Q: Which surface of the target does this nanobody cover? The target is a Deinococcus TIM barrel protein containing a xylose isomerase domain.

Target: MNDIHIGVQLYTLRDQTAHDMAGVLRRLAGIGYAGVEFAGTGNLSVREARAVLDDVGLRAAACHVGAAALRADFDGAVSQVEELGAAYVVCPYIDPQLARDLPAWLAFADELEAWAQATRARGLTFAYHNHDFEFAAQHDGAYAFDLLFGRAPTVQVELDVAWAHAGGVTPREYLSKYAGRTPLVHLKDLRVEEGQFVTVELNQGEVNLAAAIAAAPTVGARWLIVEQDFCQRDPLESVTASLGWLKEHLGSQPA

Starting nanobody: DVQLVESGGGLVQAGGSLRLSCAASGFTFSAFDMYWGRQAPGKGREWVSGIYFNGNLTAYASSVKGRFTISRDNAKNTLYLQMNNLKPEDTALYYCARLYEAGFGYETYWGQGTQVTVSS

In silico complex, binder last:
Amino acid sequence: MNDIHIGVQLYTLRDQTAHDMAGVLRRLAGIGYAGVEFAGTGNLSVREARAVLDDVGLRAAACHVGAAALRADFDGAVSQVEELGAAYVVCPYIDPQLARDLPAWLAFADELEAWAQATRARGLTFAYHNHDFEFAAQHDGAYAFDLLFGRAPTVQVELDVAWAHAGGVTPREYLSKYAGRTPLVHLKDLRVEEGQFVTVELNQGEVNLAAAIAAAPTVGARWLIVEQDFCQRDPLESVTASLGWLKEHLGSQPA
Amino acid sequence: DVQLVESGGGLVQAGGSLRLSCAASGFTFSAFDMYWGRQAPGKGREWVSGIYFNGNLTAYASSVKGRFTISRDNAKNTLYLQMNNLKPEDTALYYCARLYEAGFGYETYWGQGTQVTVSS
Repeated sequence: MNDIHIGVQLYTLRDQTAHDMAGVLRRLAGIGYAGVEFAGTGNLSVREARAVLDDVGLRAAACHVGAAALRADFDGAVSQVEELGAAYVVCPYIDPQLARDLPAWLAFADELEAWAQATRARGLTFAYHNHDFEFAAQHDGAYAFDLLFGRAPTVQVELDVAWAHAGGVTPREYLSKYAGRTPLVHLKDLRVEEGQFVTVELNQGEVNLAAAIAAAPTVGARWLIVEQDFCQRDPLESVTASLGWLKEHLGSQPA
Repeated sequence: DVQLVESGGGLVQAGGSLRLSCAASGFTFSAFDMYWGRQAPGKGREWVSGIYFNGNLTAYASSVKGRFTISRDNAKNTLYLQMNNLKPEDTALYYCARLYEAGFGYETYWGQGTQVTVSS
């Protein structure tokens, strides 16, 4: 009943957006996505990408902005997010070794908190996107994930349910644990083939996506964002299949 | 300076094997996903294989799956591609790339490539 929008992380389509971002955006609108999460604008300027979004009726859900870019020019990075019309600035990643060094991890959390407060002062929201390593690292029985968000109370969660699963935690439990603080959810599916994770279309793997999708409205999520790090077919076909499953599953949620 | 330097290409008979290397410098190699691509004469770039930053997730194009193996040694800042059962269709310039780390301020960096020629 609360409006939840379905988007796609453009990293999934990076081989095409490098030379035809406009075509990708048009195709995603035609497929039926409500919006996109940016990982750069590919072969377009920010202004050009915004014009295509407006032309095809897609929303900019969020932008991934790396720690290096935020350190080098925070105001410039946030201005690009504003020009795209996104409400979320997301730091998607940091050197995984920091999670194993508690003083360095907490220093990073303080840096994220400063960025989050500066972002909020400009009317936007700052989030951090997890991988598996934030759950692999623990300090005195506490996950690095929880230590980071406890240290940085303004930072919102972009929970990647597949990386949470790979990290050994239950995605639904983590959505509940951070209720009211998780506006963005990455939906990704994984299976194990010959001892390696393989990213697959939604419902083709081992992640309990149904439980995560059922919990997302109750915890205040605004965007469900499809991502597939590597595709075994044309990535546009992959995100089309994933959208199809997601729409069917949202329409049939159990009571 | 980000640098990616491929090596290990050459001329090989069909059915043979080669091992490509990509030496990385100028960035924290262990923090980035990497991939191999190739470009045959007169054709567009083709994605070949990718690998997650810690090596626990890999992917392959259908044309090479089962024949090629991607790996990385983060202690040596080196990416590898083991190519077995080579076919004339595998003839191409092979290049490695550092994939996107994080949003805005990110660029994919490409090596210059190493030539692989498979004779029938």

A: It covers several loops and neighbouring stretches of helix and strand. With each chain numbered sequentially, CDR2 lies against the target's aromatic W163, F197 and F230, CDR1 meets target Y93, and CDR3 reaches a pocket around target V65 and L84. All structures and binding outcomes here are computed estimates, and none has been measured.

Q: How does the binder change L57A affect the thermodynamic favourability of binding?

A: It is predicted to stay about the same, so the starting design remains the parent sequence, the best so far. Binder L57 in CDR2 rests against target W163, F197 and F230. Alanine loses F230 and a backbone hydrogen bond to target Q196. New contacts from binder D33, Y52 and F53 may compensate.

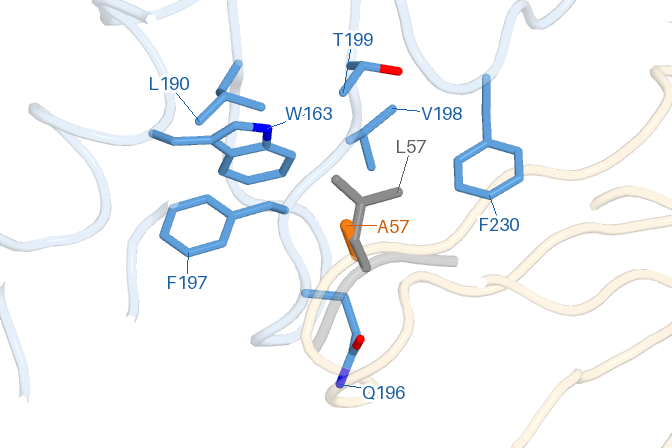
L57A near target W163, F197 and F230, with the old side chain gray, the new one orange and target residues blue. These views use one predicted model apiece and draw its polar contacts as dashes; a bond that most other predictions lack is treated as absent in the text.

Q: Quick check on N56S, L99E and Y106F together: gain, loss or wash?

A: A large predicted gain, and this mutant becomes the parent sequence. In CDR3, binder L99 leaned on target F230, whereas E99 lies against target Y11 and hydrogen-bonds to it. Binder S56 keeps the backbone bond to target F197 but gives up asparagine's packing there and its hydrogen bond to target D132. Neither residue at binder position 106 makes a lasting contact.

Elsewhere, binder S30 gains a hydrogen bond to target Q97, binder Y35 engages target Y11 and F230, and binder L57 loses its backbone bond to target Q196. This mutant alone cannot show which change deserves credit.

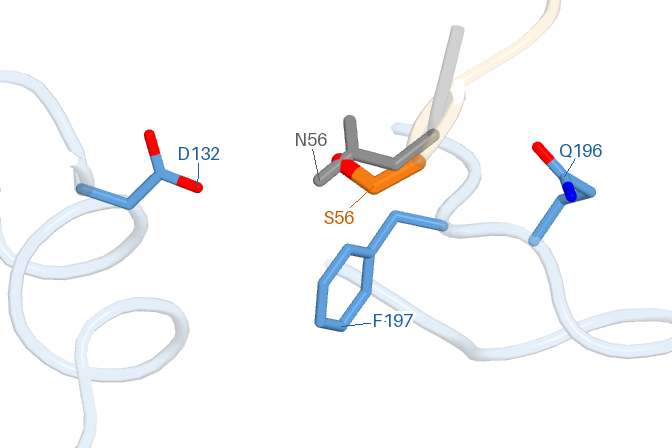
N56S beside target D132, Q196 and F197.

Q: On this new parent sequence, is the L57A mutant a stronger binder?

A: No, it is predicted to be far weaker. Alanine keeps target F197 but loses W163 and F230. Binder W47 also loses target F230, and binder Y52 loses target D132. Leucine's bulk seems to matter more here, perhaps because its neighbours now shed contacts instead of compensating.

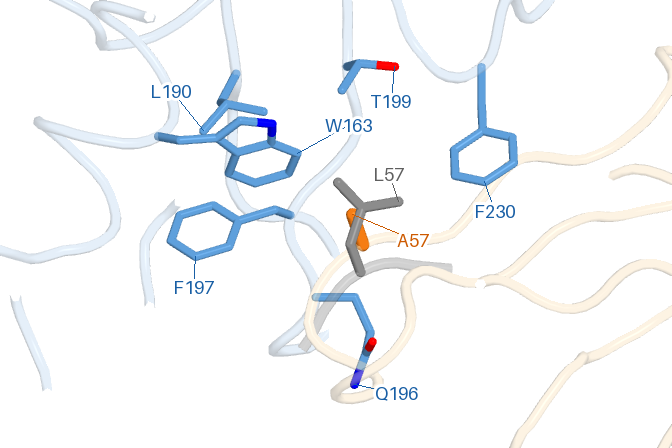
L57A among target W163, Q196, F197 and F230.

Q: Tell me plainly whether E99D helps or harms binding.

A: It harms predicted binding greatly. Aspartate still touches and hydrogen-bonds to target Y11, so the contacts do not explain the drop. The shorter side chain may hold the same charge in a less favourable place.

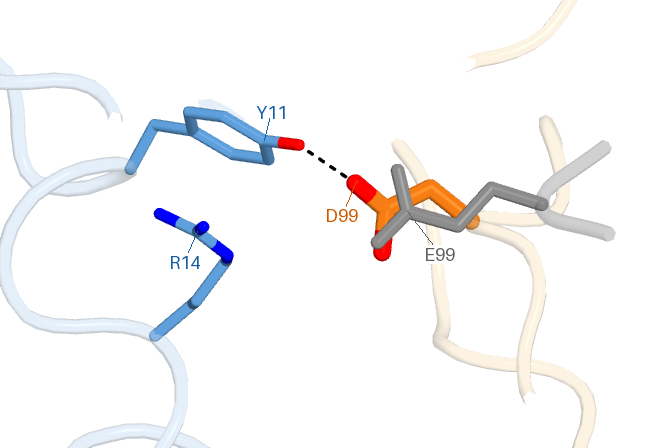
E99D beside target Y11 and R14.

Q: I'm thinking about reverting with F106Y. Worth it?

A: Probably not; binding is predicted to fall. Binder F106 has no consistent partner in this parent sequence, and tyrosine only grazes target R14. The added hydroxyl appears unwelcome, though the contacts do not show why.

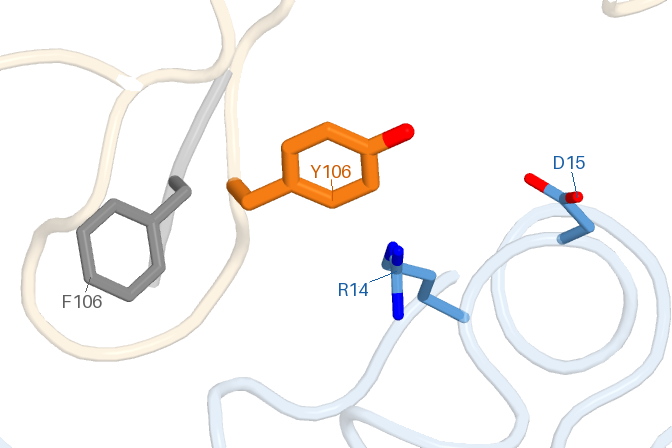
F106Y near target R14 and D15.

Q: I need a binder at least as good as the parent sequence. Does E99L clear that bar?

A: No, it is predicted to fall short. Leucine still lies against target Y11 but cannot hydrogen-bond through its side chain, and binder F104 loses contact with target T41. This suggests that glutamate's polar tip contributes to the earlier gain. Since aspartate fares worse than leucine, charge alone seems insufficient.

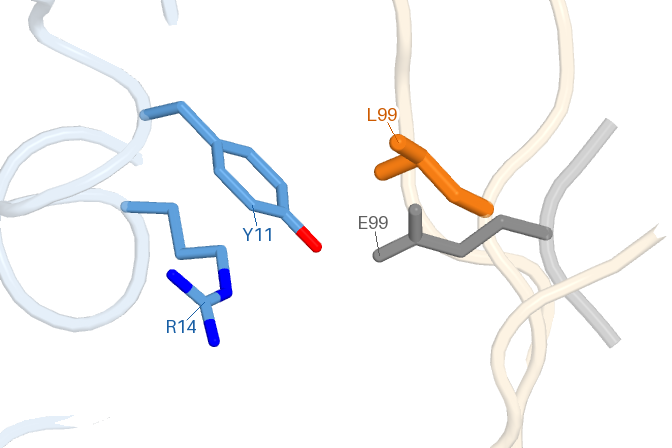
E99L beside target Y11 and R14.

Q: What does F104P do to the favourability of binding?

A: It goes down sharply in the prediction. Binder F104 in CDR3 fills a pocket lined by target G40, T41, C63, V65, Q80, V81 and L84. With proline, the binder cannot be placed reliably, so its new contacts are unknown. Proline removes the aromatic ring and restricts the backbone, and either could be responsible.

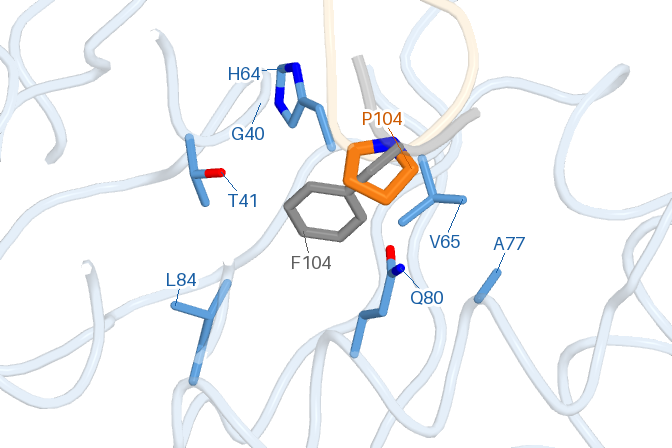
F104P with target G40, T41, V65, Q80 and L84.

Q: And S56A, F104I and G105Y together: gain, loss or wash?

A: A large predicted loss, again without a trustworthy binding arrangement. In the parent sequence, binder S56 pairs its backbone with target F197, binder F104 fills its pocket, and binder G105 brushes target A39 and G40. Isoleucine may fit poorly and tyrosine may crowd the loop, but no single change can be blamed.

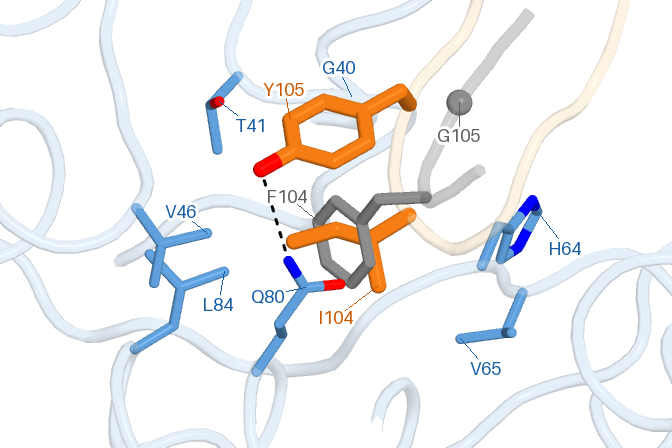
F104I and G105Y near target G40, T41, V65 and L84.

Q: Is the A31S mutant a stronger binder?

A: Yes, it is predicted to be stronger, and it becomes the parent sequence. This CDR1 position keeps its backbone hydrogen bond to target Y93, and serine adds a bond to target D95. A small hydroxyl donor suits a carboxylate. That apparently outweighs the contacts lost between binder S30, Y52 and F104 and target Q97, H131 and V81, respectively.

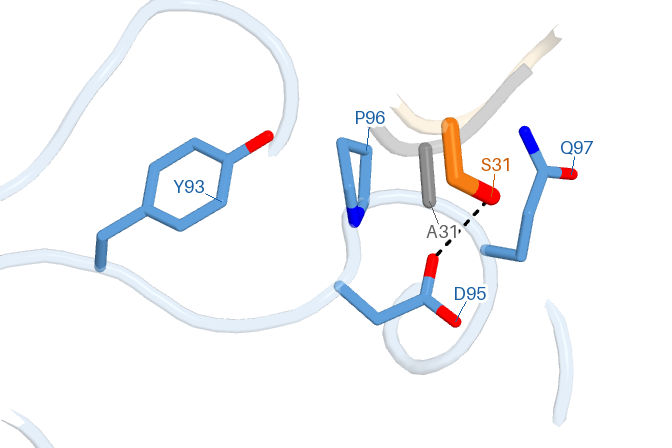
A31S beside target Y93, D95, P96 and Q97.

Q: With that serine in place, does L57A help or harm?

A: It harms, with a large drop in predicted binding. Alanine retains target F197 and gains a backbone bond to target Q196, but loses W163 and F230. A methyl group is probably too small to span these aromatic rings.

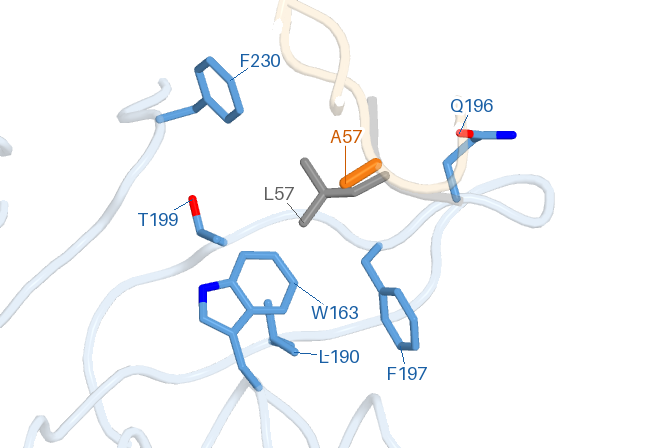
L57A facing target W163, Q196, F197 and F230.

Q: Would Y52S be worth making?

A: Probably not; binding is expected to fall steeply. Binder Y52 in CDR2 hydrogen-bonds to target D132 and nestles against both D132 and W163. Serine holds no stable contact, and binder F106 loses a contact with target R14 that is present in this parent sequence. A hydroxyl apparently needs the ring's reach and surface to be useful here.

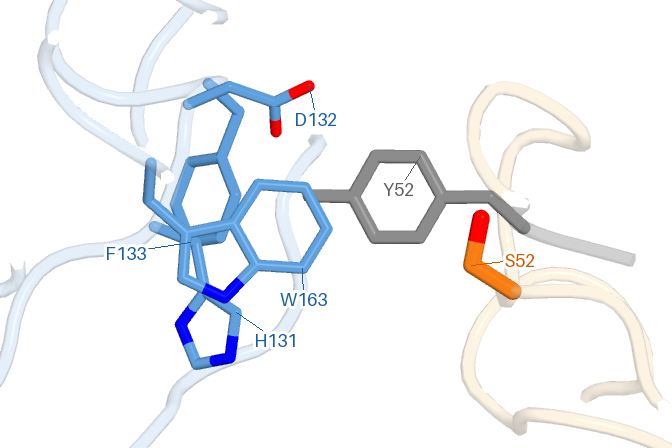
Y52S near target H131, D132, F133 and W163.

Q: Does a mutant with S56N, L57A and F106Y at least match the parent sequence?

A: No, its predicted binding falls far short. Binder N56 regains the bond to target D132 and the packing against F197, but binder A57 loses target W163 and F230. Binder Y106 keeps target Y11 while trading R14 for A39. Binder Y52 and G55 add contacts with target H131 and Q196, respectively. The loss fits the earlier setbacks from L57A and F106Y, while the effect of S56N stays unresolved.

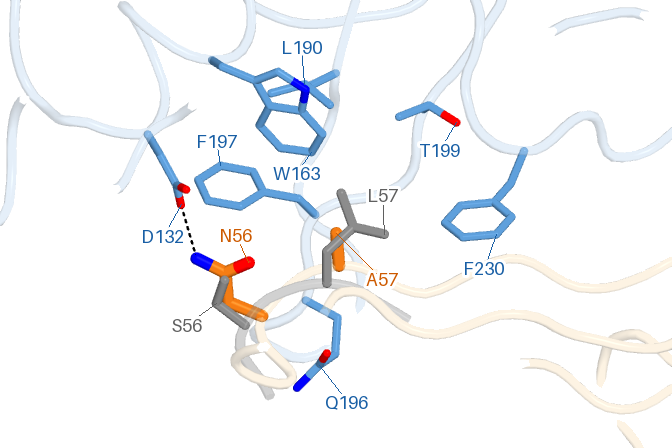
L57A and S56N with target D132, W163, F197 and F230.

Q: How does the favourability of binding respond to S56N, E99D and F106Y together?

A: It is computed to go down a long way. In this parent sequence, binder E99 hydrogen-bonds to target Y11 and forms a salt bridge with R14, while binder F106 rests on both. In the mutant, D99 only skims target Y11, and Y106 only skims target Y11 and A39. Binder N56 again bonds to target D132, and binder Y52 regains target H131. Loosening around Y11 and R14 is a plausible cause, though the changes are not separated here.

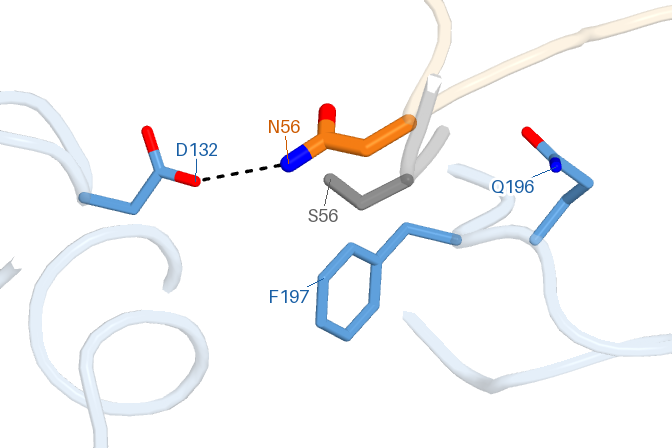
S56N beside target D132, Q196 and F197.

Q: Quick check on S31N: gain, loss or wash?

A: A large predicted loss. Asparagine still hydrogen-bonds to target D95 and adds contact with P96, but the backbone bond to target Y93 disappears. Alanine and serine both keep that bond, so the larger side chain may displace CDR1.

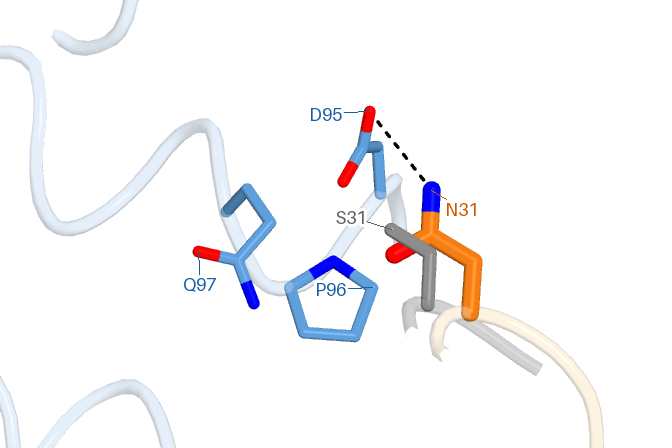
S31N near target D95, P96 and Q97.

Q: Which design comes out best overall?

A: The one carrying A31S, N56S, L99E and Y106F. It is predicted to bind far better than the start, with moderate confidence in the modelled interface.

Final nanobody: DVQLVESGGGLVQAGGSLRLSCAASGFTFSSFDMYWGRQAPGKGREWVSGIYFNGSLTAYASSVKGRFTISRDNAKNTLYLQMNNLKPEDTALYYCAREYEAGFGFETYWGQGTQVTVSS

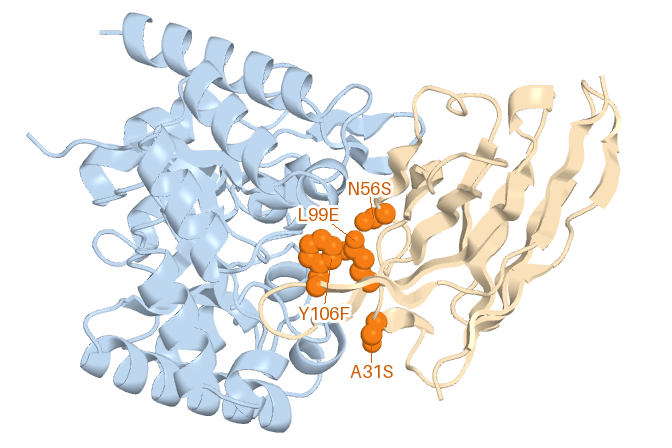
The final complex, with the target pale blue, the binder pale orange and side chains that differ from the start as orange spheres.

Q: What does this target want from a binder?

A: The predictions favour substantial packing groups: binder F104 in the pocket by target V65 and L84, binder L57 across target W163, F197 and F230, and binder Y52 reaching target D132 and W163. They also favour polar side chains of suitable length, with serine at binder 31 for target D95 and glutamate at binder 99 for target Y11 and R14. Phenylalanine is preferred to tyrosine at binder 106, while binder 56 meets target F197 through its backbone.

They disfavour shrinking binder 52 or, once the other changes are in place, 57. They also argue against aspartate or leucine at 99, asparagine at 31 and proline at 104.